Substitutions in an antibody Fv against bacteriophage lambda head decoration protein D

Target, lambda head decoration protein D: MANDRNTPRRDGLGLRLPVAAGVRLYAGRMVGVNADGNAVPGGSPAAVAIVGIAQEQIDNRDGTAGAQSIDVRRGTFQLKPAAAGITLAAYGKRVKATDDESVALVGEDAAAIVAGTVRDVDADGVWVEF

Starting Fv, with heavy (HC) and light (LC) chains each numbered sequentially: VH: QVQLVQSGAEVKKPGSSVKVSCKASGGTFSNILNSWVRQAPGQGLEWMGSIIPIVGTANYAQKFQGRVTITADESTSTAYMELSSLRSEDTAVYYCARKDFLQVYHWGQGTLVTVSS VL: DIQMTQSPSSVSASVGDRVTITCRASQGVSYDLNWYQQKPGKAPKLLIYAASSLQSGVPSRFSGSGSGTDFTLTISSLQPEDFATYYCQQVYKYSTFGQGTKVEIK

Computed backbone of the complex, before any changes:
């Protein structure tokens, strides 16, 4: 006799990171990670990868590394274009963070830290899949 | 308790490639930064690159860009470092390392790679 | 790349001595600076993270200070097990180790 299966699931869109010393992170902005694995603002020179969008504000300006943690969500989010000229022709192209809320096309910059992939462009911004 | 176990020592010829594995047991794997550091005989430590497995994109020290590939396999909790176009100066002990959420660093035992003609 | 310069490259000291090792970054690295101890044939051991935070299990005779470009590791009273090589590591932008400081018996 067949029965329903209790199939385990994993939330592949969320991750939790320790926050670097001396930084403040804001909900809805891009989050990077430094070489020690701690969260920093997206676009920070310390970022070695961009991981997604902060789900909360965390103020660790007076804390040690890892004193607080932050929830980060992956998926498709609307970001600001850093410069004019990102159009829907950029669909499928890679972007980099220029600050914690703005993106630019990677273009031929082999050293760029890729933030995500353009999935749509509309009047309100650039939709980026993280 | 987290343990990192690396693959065994290798002897390679110049121009070939080496792929070192680092298997994690215990703790989370997918959202922890995994780093690779090497040390040539009598020399200091040299950071090569890192990966967060769930992100899937690695980052590399500029010196190794184009020759190193760092990957992770979540299903086996194993990180890999592959270095191509080997030269004699690539002879070194290669370490994997990861830092958990408690800021505790865990190091593999090291893998000696010898490049000789 | 950010260069990390340690001073001195070696120090000869006796048990009980105070040892100070400095590390200078070529550009600011905030507090993103680690200190490691390494003994021959062993993997490095983290002593200090975030410039001044003592790692769990590390004796209180070890301390770190500094921010930005200038950092110091201090061993207040050297013990026999402290004879080793010490490295700083910036983790602000990518990562770079200092060249190391060997602390050896006088």
């Amino acid at each position: 006799m067949a029965n329903d299966r209790n199939t385990p699931r994993r939330d592949g869109l969320g991750l939790r990171l320790p926050v670097a010393a001396g930084v403040r992170l804001y909900a809805g902005r891009m989050v990077g990670v430094n070489a020690d694995g701690n969260a920093v603002p997206g676009g920070s020179p310390a970022a070695v990868a961009i991981v997604g969008i902060a789900q909360e504000q965390i103020d660790n300006r007076d804390g040690t590394a890892g004193a607080q943690s932050i929830d980060v969500r992956r998926g498709t989010f609307q970001l600001k274009p850093a410069a004019a000229g990102i159009t829907l022709a950029a669909y499928g192209k890679r972007v980099k963070a220029t600050d914690d809320e703005s993106v630019a096309l990677v273009g031929e910059d082999a050293a760029a830290i890729v933030a995500g992939t353009v999935r749509d462009v509309d009047a309100d911004g650039v939709w980026v899949e993280f | 308790q987290v343990q990192l176990v690396q693959s065994g020592a290798e002897v390679k010829k110049p121009g070939s490639s080496v792929k070192v594995s680092c298997k994690a047991s215990g703790g989370t794997f997918s959202n922890i930064l995994n780093s690779w550091v090497r040390q040539a005989p009598g020399q200091g430590l040299e950071w090569m690159g890192s990966i967060i497995p769930i992100v899937g994109t690695a980052n590399y020290a500029q010196k190794f860009q184009g020759r190193v590939t760092i990957t992770a396999d979540e299903s086996t909790s194993t990180a890999y470092m592959e270095l191509s176009s080997l030269r004699s100066e690539d002879t070194a002990v290669y370490y994997c390392a990861r830092k958990d959420f408690l800021q505790v660093y865990h190091w593999g035992q090291g893998t000696l790679v010898t490049v000789s003609s | 790349d950010i260069q990390m310069t340690q001073s001195p490259s070696s120090v000869s000291a006796s048990v009980g001595d105070r040892v100070t090792i400095t590390c200078r970054a070529s550009q600011g690295v905030s507090y993103d600076l680690n200190w490691y101890q390494q003994k021959p044939g062993k993997a490095p051991k983290l002593l200090i993270y975030a410039a001044s935070s003592l790692q769990s299990g590390v004796p209180s005779r070890f301390s770190g200070s500094g921010s930005g470009t200038d950092f110091t590791l201090t061993i207040s009273s050297l013990q026999p097990e402290d004879f080793a090589t010490y490295y700083c590591q910036q983790v602000y932008k990518y990562s770079t180790f200092g060249q190391g400081t060997k602390v050896e018996i006088k």

All structures and effects here are computed predictions, and none has been confirmed by experiment.

1. Scoring HC L33->A, HC F101->Y and LC K93->R suggests poorer binding. In the starting design, HC L33 packs against target A35, D36 and G37, HC F101 against target R16 and P18, and LC K93 against target P45. Alanine removes nonpolar surface and tyrosine adds a hydroxyl, but the candidate has no reliable pose to show which matters. The starting sequence remains the working design.

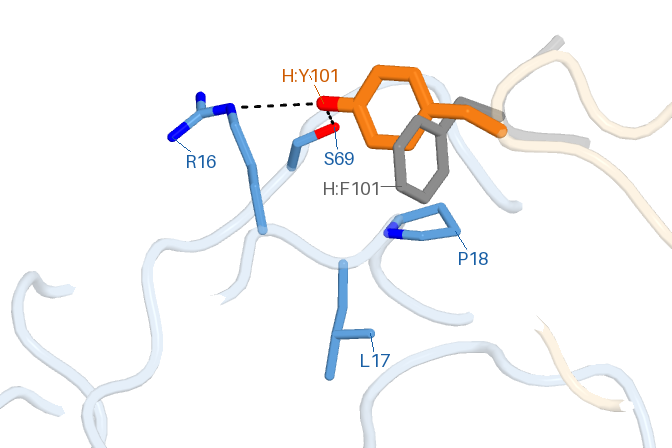
HC F101->Y beside target R16, L17, P18 and S69, with the old side chain gray, the new one orange and target residues blue. Here and below, any dashes link polar atoms that lie close in one sampled model; only those that persist from model to model count as bonds in the text.

2. With HC L102->P, LC Y92->G and LC K93->R, predicted affinity rises sharply. The new side chains do little directly: HC P102 grazes target P18, while LC G92 and R93 only brush target A46 and P45, where the old residues packed. Elsewhere, HC I32 gains target P18 and G37, and LC Y31 gains target A21, though HC N31 loses target L15 and HC L33 loses target G37. Rigid proline and flexible glycine may let the CDR3 loops settle differently. All three substitutions enter the working design.

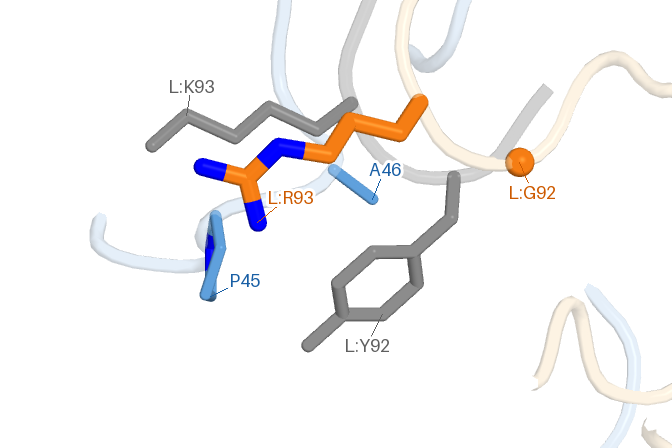
LC Y92->G and LC K93->R beside target P45 and A46.

3. The HC L33->F, HC Y105->M, LC S30->K variant loses affinity in the prediction. HC F33 extends its packing from target D36 to G37, but LC K30 makes no lasting contact. Methionine lacks the hydroxyl of HC Y105, and both the hydrogen bond and the packing with target D36 disappear there. HC K99 also loses its bond to target N38. These polar losses may outweigh new contacts from LC R93 to target V48, A111 and I113.

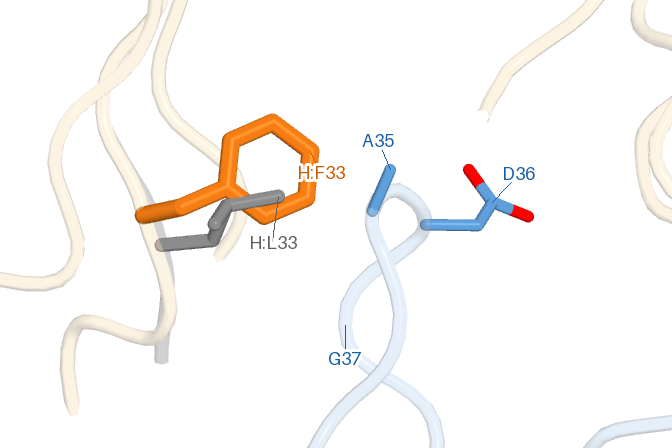
HC L33->F beside target A35, D36 and G37.

4. Scoring HC Q103->W, LC S53->Q and LC V91->L points to much weaker binding. In the working design, HC Q103 rests on target P18 and hydrogen-bonds to target N38, LC V91 sits against target A35 and D36, and LC S53 skims target T64. Each replacement is larger, so crowding is plausible, though the model cannot place this candidate with confidence.

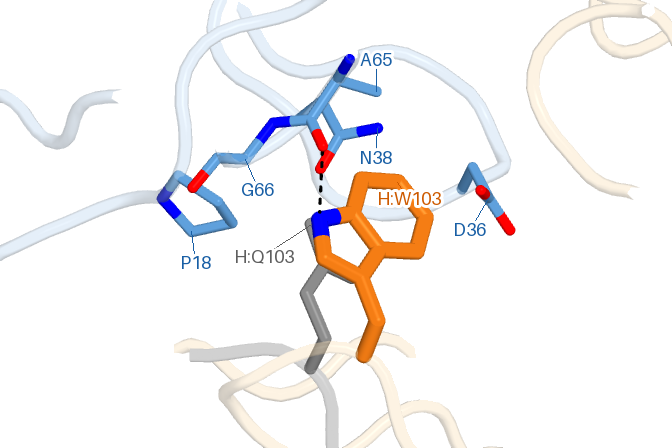
HC Q103->W beside target P18, D36, N38, A65 and G66.

5. Predicted affinity falls steeply with HC K99->R, LC A50->F and LC V91->R, and no dependable pose emerges. HC K99 normally forms a salt bridge with target D36 and hydrogen-bonds to its backbone and to target N38. Arginine keeps the charge but changes the reach and geometry. The other substitutions add bulk near target A65 (LC 50) and target A35 and D36 (LC 91), where room may be limited.

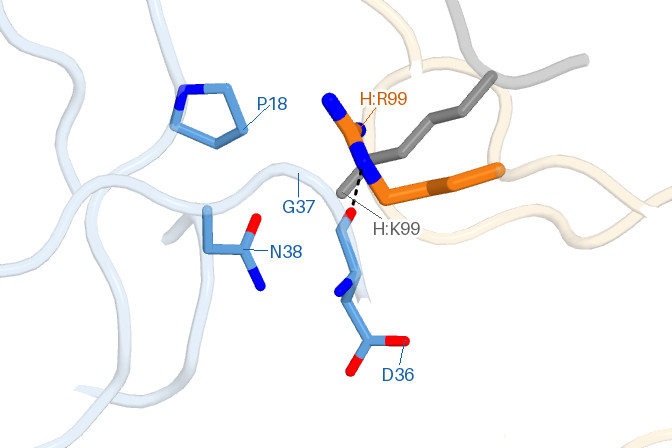
HC K99->R beside target P18, D36, G37 and N38.

6. The HC K99->R, HC Y105->H, LC Y31->G variant is predicted to lose much of its affinity, and its placement is uncertain. Both HC substitutions alter hydrogen-bond partners of target D36, while glycine removes the LC ring that lies against target A21. Arginine at HC 99 has again accompanied a large drop, although never as the only change.

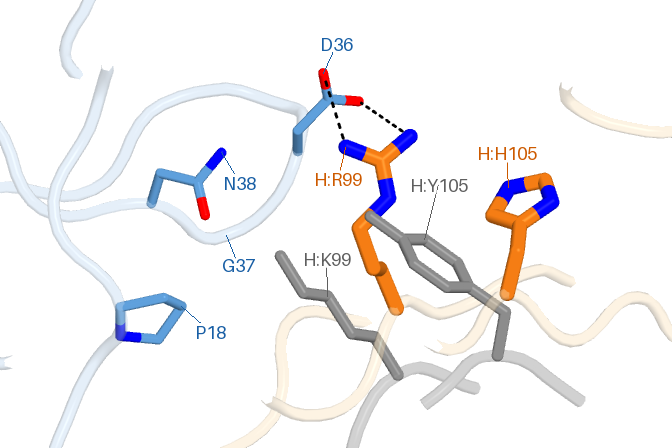
HC K99->R and HC Y105->H beside target P18, D36, G37 and N38.

7. Scoring HC I32->V, HC I54->L and HC Q103->G suggests far poorer binding, with no trustworthy pose. Valine shortens a side chain that packs on target L17, P18 and G37. Leucine moves the branch point of one that meets target L15, and glycine removes the amide that bonds to target N38. Thinner coverage around target P18 is a possible cause.

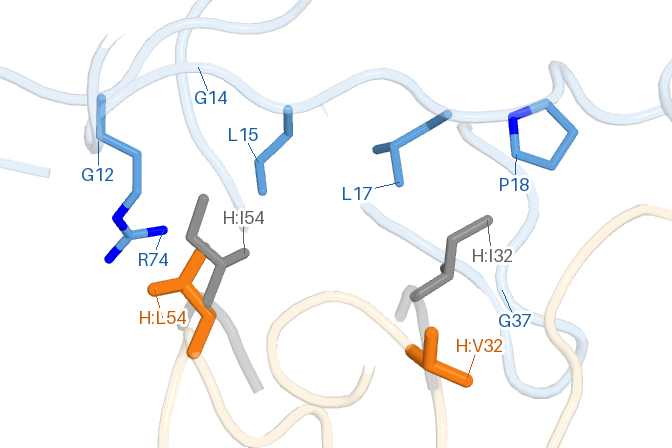
HC I54->L and HC I32->V beside target L15, L17, P18, G37 and R74.

8. For HC F101->W with LC N34->F, computed affinity decreases greatly. HC F101 covers target R16, L17, P18 and S69, and LC N34 lies at the edge of target D36. Tryptophan may be too broad for the first site, and a phenyl ring offers a carboxylate no conventional hydrogen bond. Neither idea can be checked, because the pose is unresolved.

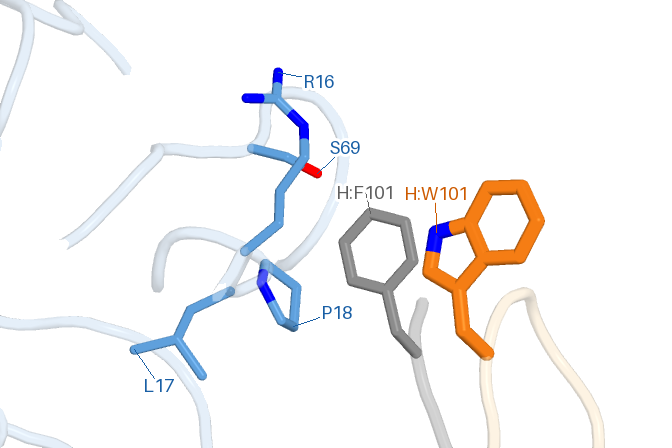
HC F101->W beside target R16, L17, P18 and S69, with the variant laid onto the earlier design's pose.

9. The HC I54->L, LC D32->L, LC Y49->F variant loses affinity heavily in the model and finds no convincing pose. HC I54 packs on target L15, whereas LC D32 and framework residue LC Y49 make only glancing contact with target N34 and A65. Both LC substitutions remove polar groups, but such light contacts do not explain so large a drop.

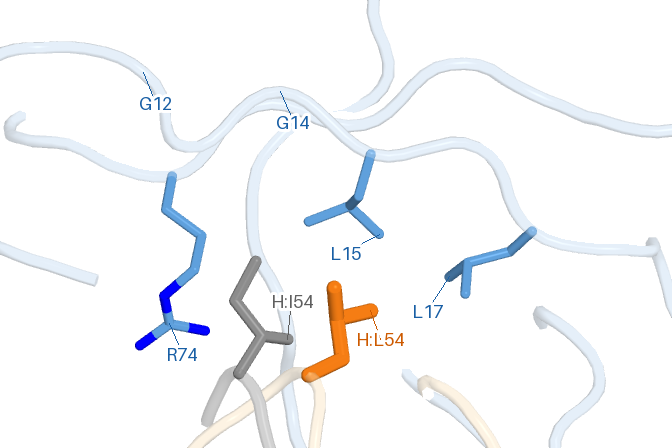
HC I54->L beside target G12, G14, L15, L17 and R74.

10. Scoring HC L33->F, HC V55->Y and HC P102->N indicates much poorer binding. HC Y55 keeps target V51, bonds to its backbone and reaches target L15 and R74. HC F33 spreads from target D36 onto A35 and G37, while HC N102 gives up proline's light touch on target P18. The added contacts do not account for the result; lost loop rigidity or poorly accommodated rings might.

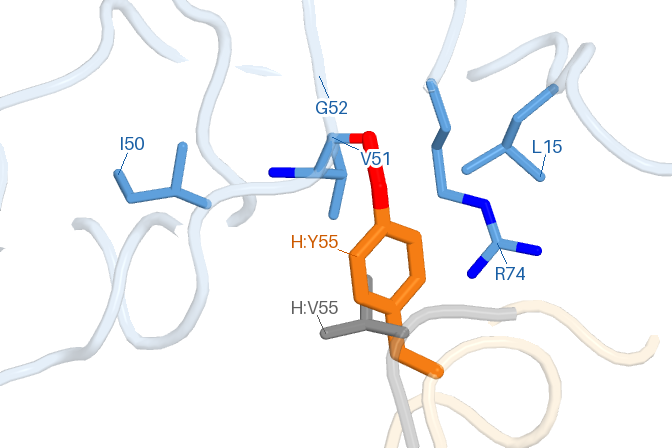
HC V55->Y beside target L15, I50, V51, G52 and R74.

11. With HC V55->I and LC S53->T, predicted affinity increases. Each side chain grows by one carbon. HC I55 keeps target V51 and reaches target R74, LC T53 packs on target T64 where serine only grazed it, and HC T57 gains target A49. Modest growth seems to fill available space without disturbing the fit. Both substitutions join the working design.

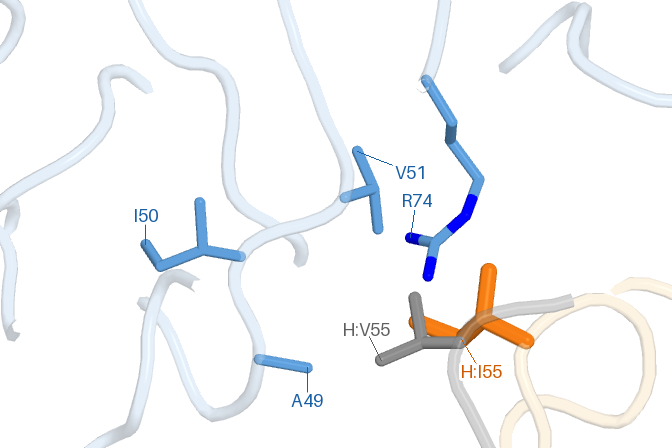
HC V55->I beside target A49, I50, V51 and R74.

12. The HC F29->G, LC Y31->K, LC Y94->G variant gains predicted affinity. HC 29 has no stable target contact before or after. LC K31 only brushes target A21, where tyrosine packed on A21 and G22, and LC G94 trades packing on target V48 for slight contact with V48 and A35. The contacts do not explain the gain, though shedding rings may relax the loops. All three are carried forward.

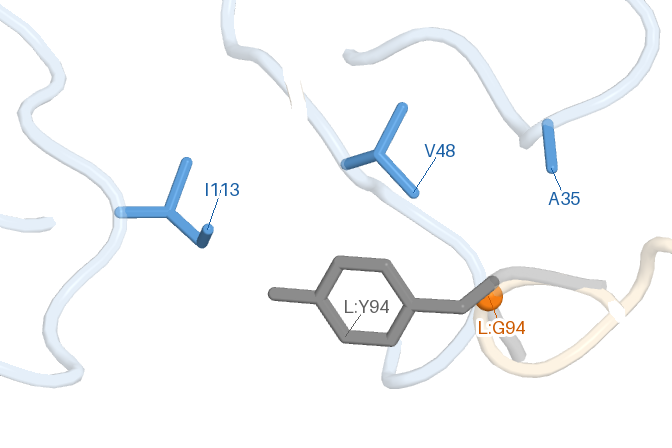
LC Y94->G beside target A35, V48 and I113.

13. Scoring HC I55->F, HC N59->F and LC N34->R suggests weaker binding. HC F55 adds target L15 to V51 and R74, HC F59 adds target A35 to V48, and LC R34 and HC K99 both gain salt bridges to target D36. However, LC Y49 and A50 lose target A65, and LC T53 loses the hydrogen bond it now makes to target T64. The larger residues may push the LC away from that loop.

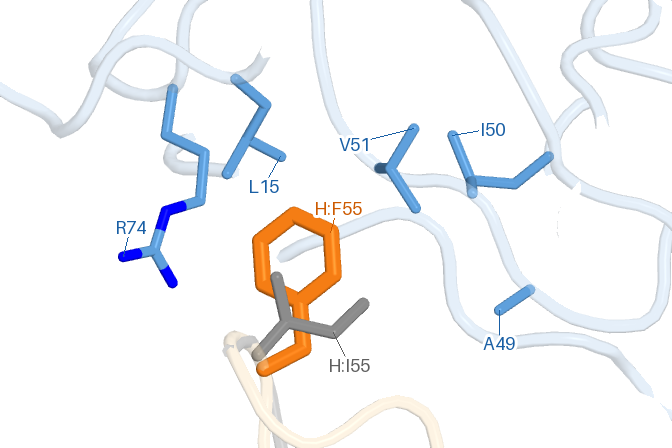
HC I55->F beside target L15, A49, I50, V51 and R74.

14. Modelled affinity declines with HC I32->F, HC F101->D and HC P102->L. All three original residues touch target P18, and none of the replacements holds a target contact. Aspartate might be expected to pair with target R16, but it does not, and the ring's packing on target R16, L17 and S69 is gone too. A new bond from HC N31 to the target R16 backbone apparently cannot replace this nonpolar cover.

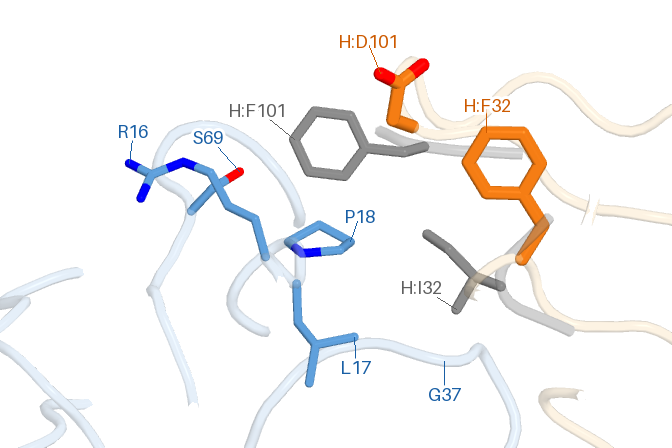
HC F101->D and HC I32->F beside target R16, L17, P18, G37 and S69.

15. The LC N34->Y, LC Y49->D, LC R93->Y variant suffers a large predicted loss of affinity. LC Y34 gains a hydrogen bond to target D36, but HC Y105 loses its own bond and packing there, suggesting that the tyrosines compete. LC D49 gives up the ring's contact with target A65. LC Y93 extends from target P45 to A46, seemingly too little to compensate.

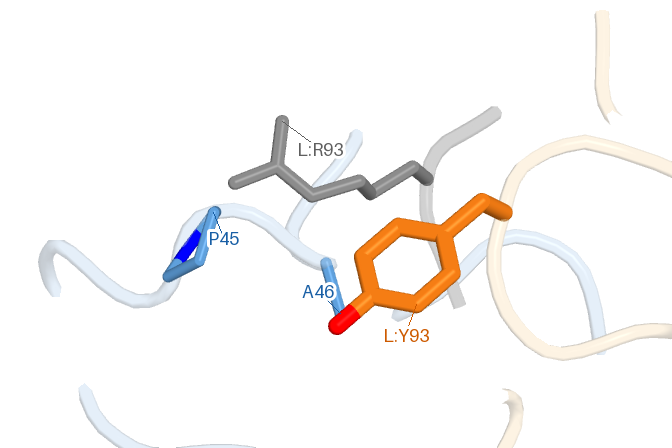
LC R93->Y beside target P45 and A46.

16. Scoring HC Y105->H and LC R93->K suggests reduced binding. The shorter histidine neither bonds to nor packs on target D36, and lysine only skims target P45, where arginine packed. HC Q103 also loses target A65, and LC V91 loses its backbone hydrogen bond to target A35. As with methionine at HC 105, losing the tyrosine's hold on target D36 is a likely contributor.

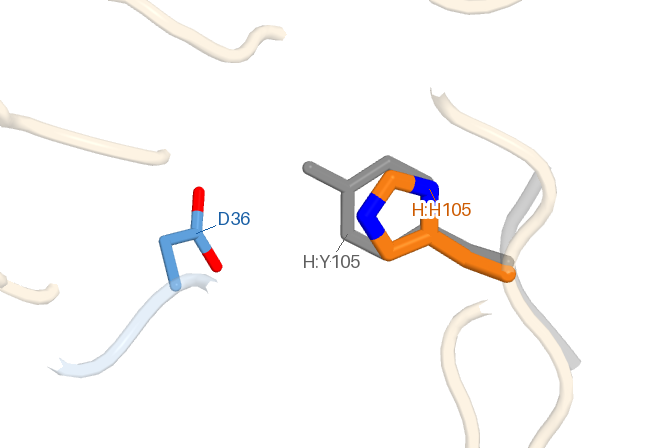
HC Y105->H beside target D36.

Candidate 12 is the best design overall, with a confidently modelled interface and far better predicted binding than the start. It carries HC F29->G, V55->I and L102->P, and LC Y31->K, S53->T, Y92->G, K93->R and Y94->G.

Final sequence: VH: QVQLVQSGAEVKKPGSSVKVSCKASGGTGSNILNSWVRQAPGQGLEWMGSIIPIIGTANYAQKFQGRVTITADESTSTAYMELSSLRSEDTAVYYCARKDFPQVYHWGQGTLVTVSS VL: DIQMTQSPSSVSASVGDRVTITCRASQGVSKDLNWYQQKPGKAPKLLIYAASTLQSGVPSRFSGSGSGTDFTLTISSLQPEDFATYYCQQVGRGSTFGQGTKVEIK

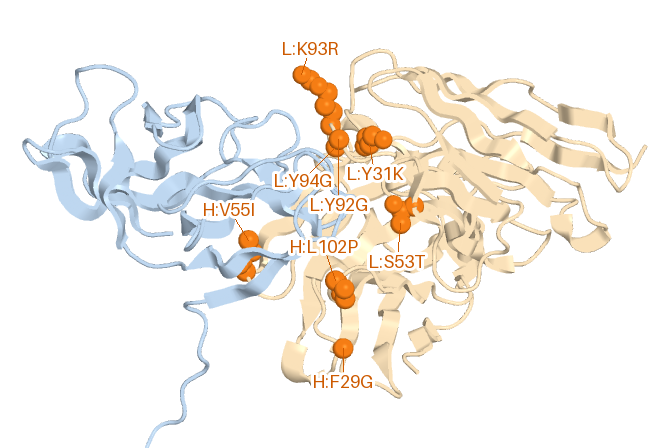
The whole final complex, with the target pale blue, the binder pale orange and side chains that differ from the start as orange spheres.

The predictions favor a polar grip on the target's A35 to N38 segment: lysine at HC 99 and tyrosine at HC 105 bonding to D36, glutamine at HC 103 bonding to N38, and compact LC V91 against A35. Beside it, they favor nonpolar cover of the target's L15 to P18 strand by HC I32, I54 and F101, with isoleucine at HC 55 against target V51 and R74. On the LC, Y49, A50 and T53 hold target T64 and A65, and R93 rests on target P45. Proline at HC 102 and glycines at LC 92 and 94 probably help through loop shape.

The predictions disfavor replacing HC K99 or Y105, placing aromatic rings at HC 33 or 55, and enlarging LC 34 or 91, even where this adds contacts. Because every candidate combines substitutions, these preferences are inferences from groups of changes, and no single substitution's effect is isolated.